# Mutating a minibinder against a halobacterial NTP transferase domain

The binder covered a mixed surface on its target, an NTP transferase domain-containing protein from Halobacteria: a helix with exposed hydrophobic side chains, several neighboring strands, and a long loop rich in glycine and acidic residues. All structures and binding effects described here, however plausible, were computed rather than measured.

Target sequence: MCGGRGTRLGGATEKPMTPIGRRPMVDRVCDALARSRVEATHAVVSPHASATREHLVDGRRDLPVIDAPGDGYVADLRYAIERVGAGDAAARPFVTVAADLPLLDPAAVNGVIDAARAAGDDDAPASLTVCVPAARKRELGVSADAATEIDGREVVPAGINVVAGEEDGGSDGETESDDGDAAVHVTEDARLAVNVNYPSDVRVAERLLADGEADD

Starting binder, 70 residues: MTTEERIAFFRRLLRFARKHGFPLKSRLIQAGLQAIKSGQLSLEEQEQAYRTGLELQREMREIVARRRRQ

Modelled complex:
């Protein structure tokens, strides 16, 4: 079973507060997670994201907000895991989601969970990195920063990942194969392909939202 | 230090943590590796992650050394 974790928040510009249409981007991500099969969501905010923090605390009373020390992604995640608690929650799989996916919806989140389960061996989801072909991002007209070529494939990580659970004792496991890390799930899904880094990405996201709403 | 060198370090660190039975640290290192590879961390944020990786390595090495004495 896949447990959910909070959205990583922080950065110099408070990107999560960027309005997409009439709503802050972070709100769209939080709604997608809340309506998905993740069991719980936590927002992890850095000391530098004070406006984002205030917005979440004031507007989402059912969303736990963890005030991280601001010592970097791994240190802040360590702090967050300790605050969520020990025991089964600390050992269960979790999802990390960047706050720059304004088209994310519950079905896309559930699709990622399902892909991680399919990549796993038993009833446990595998660690999974979701990627989008750079060609798909260009087709949509969004930025494709951080595109890399892996085995002849030009892909960009989408900013949603699954981290498998870890169990003590007896668990076999991880091969010492070349990367020793997550399976790669490549998708062309626009809900996972649109990351907002530039004003031009905002315009694409707003257009795609308007097109979907206008047809309905 | 390049992003590729940081990735290589985190891969080695993950193998070490799994081999020696550090499940909570393994999850942190896995998440850090995925984040560094995502392209969403600035160079400064990658360096912070690397420094935390060094702290985790030191902690694990101390525990392994203690186990060998017992």
């Amino acid at each position: 079973m896949c447990g959910g974790r909070g959205t990583r928040l922080g950065g110099a510009t408070e990107k999560p507060m960027t309005p997409i249409g009439r709503r802050p981007m972070v709100d769209r991500v939080c709604d997608a997670l809340a309506r998905s099969r993740v069991e719980a969501t936590h927002a992890v905010v850095s000391p530098h994201a004070s406006a984002t923090r205030e917005h979440l605390v004031d507007g989402r009373r059912d969303l736990p907000v963890i005030d991280a020390p601001g010592d970097g992604y791994v240190a802040d995640l360590r702090y967050a895991i300790e605050r969520v608690g020990a025991g089964d929650a600390a050992a269960r799989p979790f999802v990390t989601v960047a706050a720059d996916l304004p088209l994310l919806d519950p079905a896309a989140v559930n699709g990622v969970i399902d892909a991680a389960r399919a990549a796993g061996d038993d009833d446990a989801p595998a660690s999974l990195t979701v990627c989008v072909p750079a060609a798909r991002k260009r087709e949509l007209g969004v930025s494709a920063d951080a595109a890399t070529e892996i085995d002849g494939r030009e892909v960009v990580p989408a900013g949603i990942n699954v981290v498998a659970g870890e169990e003590d004792g007896g668990s076999d496991g991880e091969t010492e194969s070349d990367d020793g890390d997550a399976a790669v799930h490549v998708t062309e899904d626009a809900r996972l392909a649109v990351n907002v880094n530039y004003p031009s990405d905002v315009r694409v996201a707003e257009r795609l939202l308007a097109d979907g709403e206008a047809d309905d | 230090m390049t992003t590729e060198e940081r990735i290589a370090f985190f891969r080695r660190l993950l193998r070490f943590a799994r081999k020696h039975g550090f499940p909570l640290k393994s999850r942190l290192i896995q998440a850090g590796l995925q984040a560094i590879k995502s392209g969403q961390l600035s160079l400064e944020e990658q360096e912070q992650a690397y420094r935390t990786g060094l702290e985790l390595q030191r902690e694990m090495r101390e525990i392994v050394a203690r186990r060998r004495r017992q």

The binder's second helix made most of the contacts, spanning the target's helix, strands and acidic loop. Its first helix offered arginines to that loop, while its third lay along the target's Val74, Ala75 and Arg78. Each design added a mutation to the incumbent, the best design so far, and was compared with it.

## 1. Lys37Asn

Lys37, on the binder's second helix, formed a salt bridge with the target's Asp181. All told, the Lys37Asn variant was predicted to bind about as well as the starting design, which remained the incumbent. The shorter, neutral asparagine only grazed Asp181, suggesting that the bridge contributed little, as is common when water competes for the charges.

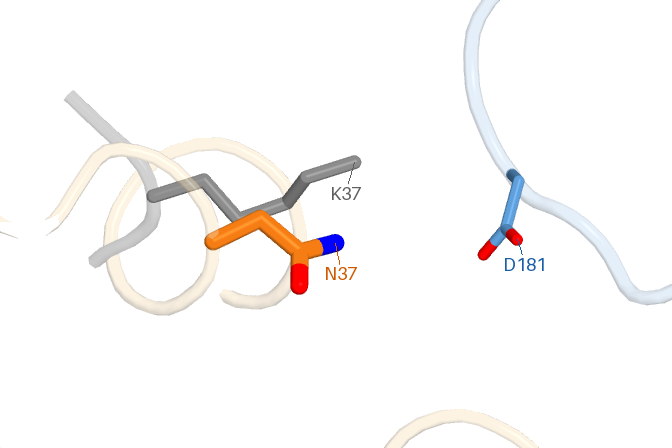
Lys37Asn beside the target's Asp181, with the old side chain in gray, the new one in orange and the target in blue. Dashes in these pictures mark polar contacts in a single prediction; the discussion ignores those that don't recur across predictions.

## 2. Gln40Asn

Gln40, in the loop after the binder's second helix, hydrogen-bonded to the target's Asp100. With Gln40Asn, the modelled association seemed to hold, and the incumbent stayed. Asparagine, a methylene shorter, made no lasting target contact, and the binder's Gln34 lost its hydrogen bond to the target backbone at Val162. Neither bond appeared essential.

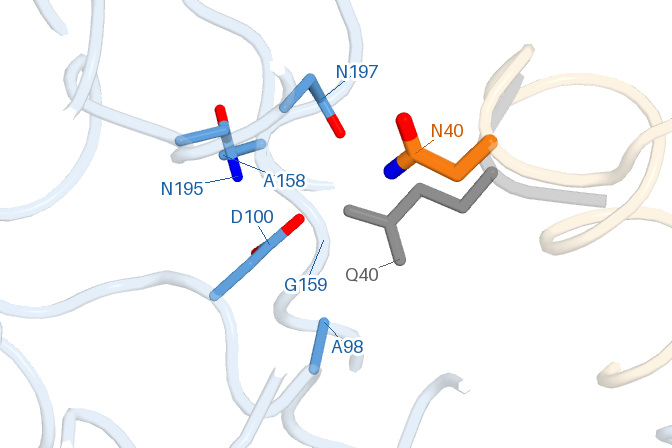
Gln40Asn with nearby target residues, including Asp100, Ala158 and Asn195.

## 3. Gln30Arg

Gln30, midway along the binder's second helix, rested against the target's Ser127 and Val163. In predicted binding, Gln30Arg had the advantage over the incumbent, and it was carried forward.

The arginine hydrogen-bonded to the target's Ser127 and the backbone of Ala164 and Gly165, formed a salt bridge with Glu166, and touched Gly180. A long, positive hydrogen-bond donor probably suited this oxygen-rich site. Contacts also shifted elsewhere: the binder's Ala31 and Gln40 reached the target's Val163 and Asn161, respectively, while its Phe10 left the target's Val74.

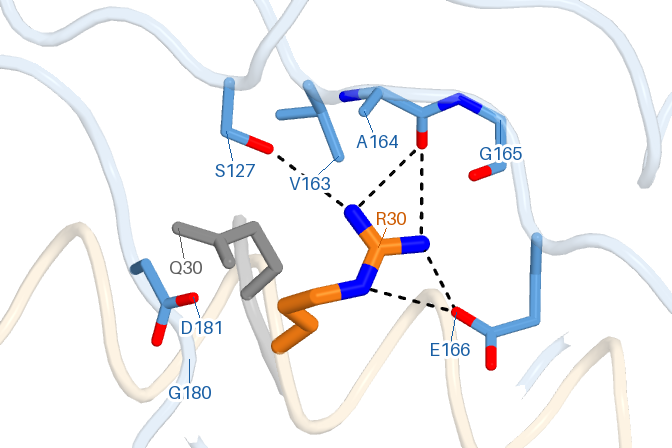
Gln30Arg among target residues including Ser127, Ala164, Gly165 and Glu166.

## 4. Pro23Lys

Pro23, at the start of the binder's second helix, only brushed the target's Glu166. The Pro23Lys change did not appreciably alter the binder's predicted affinity and was not kept. Lysine formed a salt bridge with the target's Asp168, and the binder's Arg27 gained a hydrogen bond to the target backbone at Ala164. However, the binder's Arg18 and Ser26 lost interactions with the target's Glu166, as did its Leu28 with the target's Ile81. Gains and losses may have cancelled.

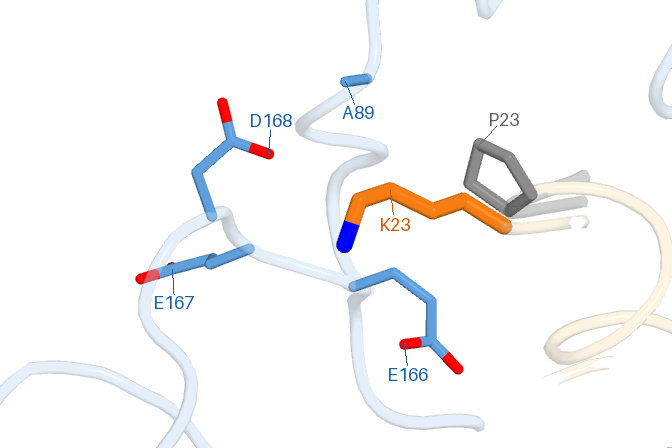
Pro23Lys with the target's Ala89, Glu166, Glu167 and Asp168.

## 5. Lys37Arg

In the incumbent, which now carried Arg30, the binder's Lys37 had no persistent contact with the target. The computed outcome of Lys37Arg was no real change in binding, so lysine stayed. Arginine did form a salt bridge with the target's Asp181, but making this bridge seemed to matter as little as breaking it had.

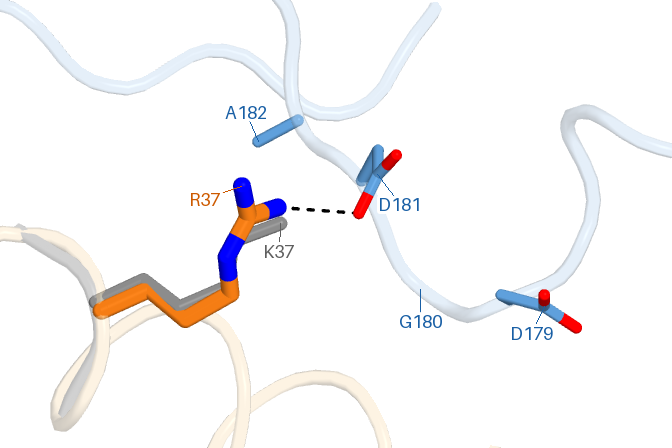
Lys37Arg beside the target's Asp179, Gly180, Asp181 and Ala182.

## 6. Arg27Gln

Arg27, on the binder's second helix, lay against the target's Phe94 and hydrogen-bonded to its backbone at Ala90 and Arg92. All told, the Arg27Gln variant was predicted to bind more strongly, and it became the incumbent.

Glutamine kept the contacts with the target's Phe94 and Arg92, exchanged the backbone bond at Ala90 for one at Ala164, and fitted against Ala91 and Val163. The binder's Leu24 also settled onto the target's Ile81 and Ala91. A compact, neutral amide probably suited this partly hydrophobic site better than a bulky charge, while still satisfying the backbone's polar groups.

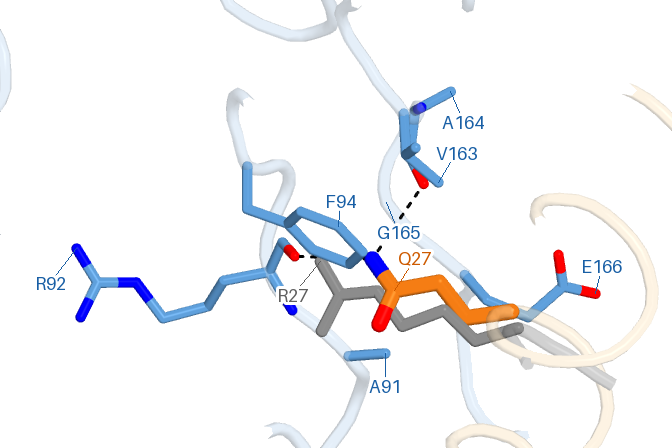
Arg27Gln among target residues including Ala91, Arg92, Phe94, Val163 and Ala164.

## 7. Lys37Arg with Gln27 present

In the new incumbent, the binder's Lys37 again formed a salt bridge with the target's Asp181. With Lys37Arg, the predicted association seemed to hold, and the mutation was set aside. Arginine made the same bridge, so its broader charged group apparently added nothing useful.

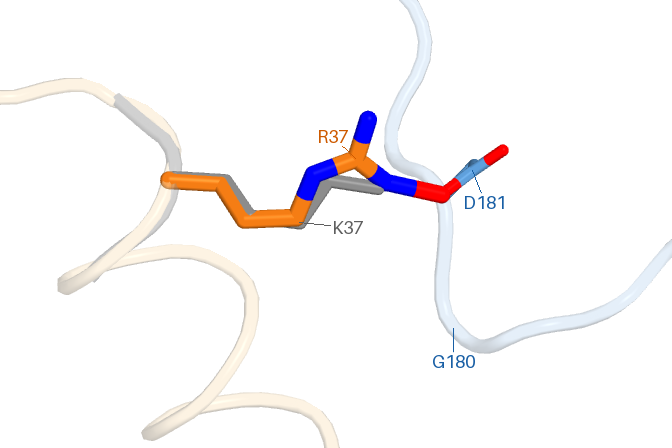
Lys37Arg with the target's Gly180 and Asp181.

## 8. Pro23Lys with Gln27 present

The binder's Pro23 now rested on the target's Asp168. Pro23Lys versus the incumbent was a tie in computed binding, and proline stayed. Lysine paired with Asp168 and touched the target's Glu166, while the binder's Gln27 lost contact with the target's Val163. Again an added salt bridge brought no net benefit, perhaps because this glycine-rich loop was mobile and well hydrated.

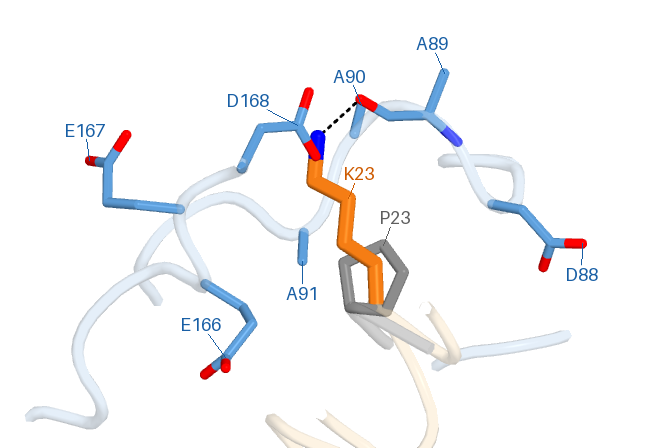
Pro23Lys near target residues including Ala90, Glu166 and Asp168.

## 9. Arg30Gln

This mutation restored the binder's original residue in place of Arg30, which engaged the target's Ser127, Ala164, Gly165, Glu166 and Gly180. Within this binder, Arg30Gln left the predicted affinity about the same, and the incumbent kept its arginine.

Glutamine returned to the target's Ser127 and Val163 without arginine's hydrogen bonds or salt bridge, and several contacts shifted elsewhere. Arginine had helped in design 3, when position 27 also held arginine. Gln27, a helical turn away and bonded to the same target segment, may have made it partly redundant.

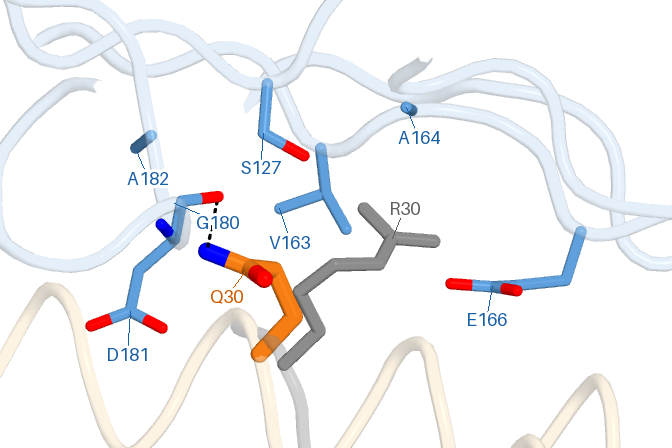
Arg30Gln among target residues including Ser127, Val163, Ala164 and Glu166.

## 10. Ser38Thr

Ser38, near the end of the binder's second helix, made glancing contact with the target's Thr129, Thr148 and Pro157. The predicted outcome of Ser38Thr was no real change in binding, and serine stayed. Threonine sat more closely against Thr129, but its extra methyl group probably buried too little surface to matter.

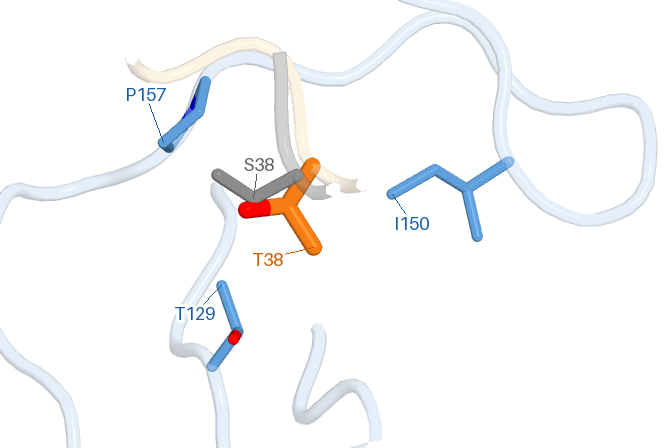
Ser38Thr with the target's Thr129, Ile150 and Pro157.

## 11. Gln40Met

The binder's loop residue Gln40 now touched the target's Pro157 and hydrogen-bonded to Asn161. All told, the Gln40Met variant bound no differently in the prediction and was not adopted. Methionine gave up the hydrogen bond and lay against the target's Tyr73 and Pro157. Since asparagine had also been tolerated, this position seemed to contribute little.

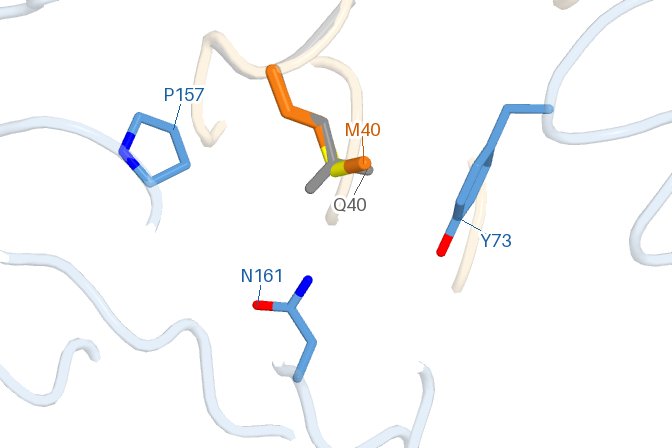
Gln40Met with the target's Tyr73, Pro157 and Asn161.

## 12. Ser26Ala

Ser26, early in the binder's second helix, leaned on the target's Glu166. With Ser26Ala, the modelled association appeared unchanged, and the incumbent stood. Alanine preserved the contact, suggesting that the serine hydroxyl was dispensable.

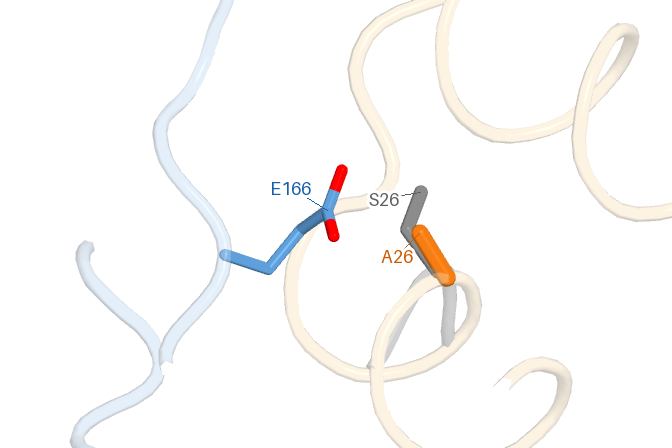
Ser26Ala beside the target's Glu166.

## 13. Ile63Glu

Ile63, on the binder's third helix, had no stable contact with the target. In predicted binding, Ile63Glu tied with the incumbent and was not kept. Glutamate likewise stayed clear of the interface, which probably explained the tolerance. The binder's Pro23 and Leu24 lost contact with the target's Asp168 and Ile81, respectively, at no evident cost.

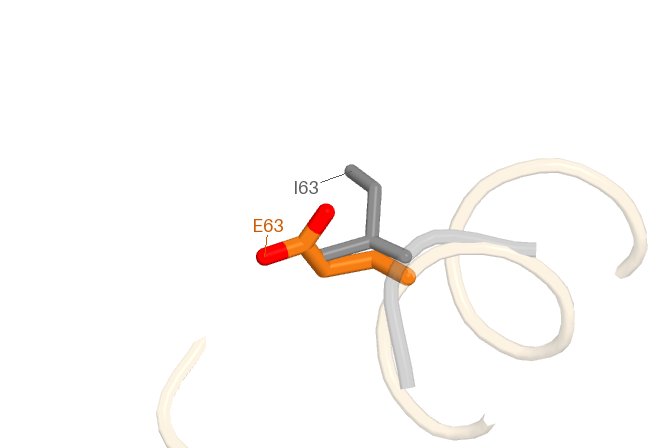
Ile63Glu, with no target residue near enough to be drawn.

## 14. Gln27Leu

The binder's Gln27 nestled against the target's Ala91, Phe94 and Val163 and hydrogen-bonded to its backbone at Arg92 and Ala164. The Gln27Leu change greatly decreased the binder's predicted affinity, so glutamine was retained.

Leucine kept the hydrophobic contacts but could not make the hydrogen bonds. The binder's Pro23, Leu28 and Leu33 also lost contact with the target's Asp168, Val74 and Gly180, respectively. Both arginine and glutamine had bonded to the backbone here, whereas leucine probably shielded those polar groups from water without offering them a partner.

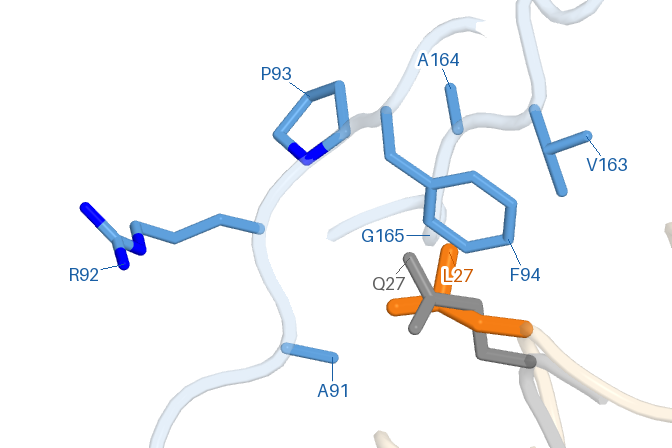
Gln27Leu among target residues including Ala91, Arg92, Phe94, Val163 and Ala164.

## 15. Gly21Tyr

Gly21, in the loop before the binder's second helix, only skimmed the target's Asp168. The computed outcome of Gly21Tyr was essentially unchanged binding, and glycine stayed. Tyrosine also scarcely reached Asp168, its ring apparently finding no surface to settle on.

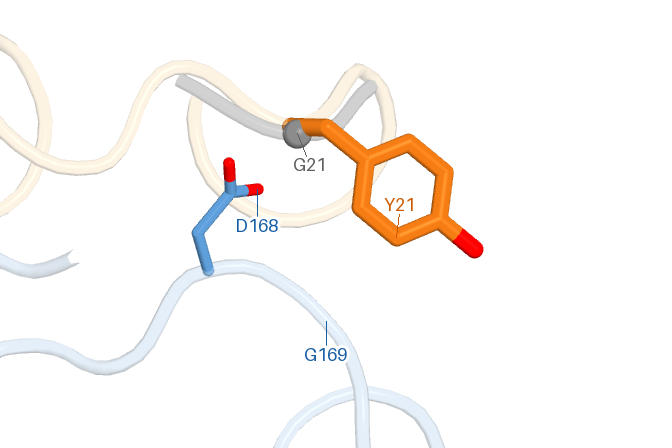
Gly21Tyr near the target's Asp168 and Gly169.

## What this target wants from a binder

The best design overall was design 6, carrying Arg27Gln/Gln30Arg. It was predicted to bind far better than the starting design, with a confidently modelled interface.

Final sequence: MTTEERIAFFRRLLRFARKHGFPLKSQLIRAGLQAIKSGQLSLEEQEQAYRTGLELQREMREIVARRRRQ

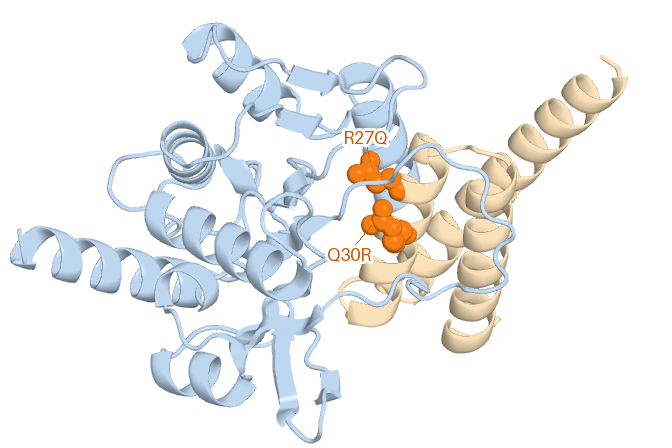
The final complex, with the target in pale blue, the binder in pale orange and the Arg27Gln/Gln30Arg side chains as orange spheres.

The predictions favored a second helix whose side chains hydrogen-bonded to the target's backbone. Binder position 27 showed the clearest preference, for a neutral amide that reached the target's Arg92 and Ala164 while fitting against Phe94. At position 30, arginine suited the start of the acidic loop, although glutamine did about as well once Gln27 was present.

In the modelled interface, the binder's hydrophobic Leu24 and Leu28 covered the target's helix near Ile81, its polar Gln34 bonded to the target's strands, and its Glu59 paired with the target's Arg78. These positions were never mutated, so their importance was inferred from contacts alone.

Extra salt bridges from binder positions 23 and 37 earned no predicted gain, nor did the mutations at 21, 26, 38, 40 and 63. What the predictions argued against was a purely hydrophobic side chain at position 27, where packing alone did not appear to replace hydrogen bonds to the backbone.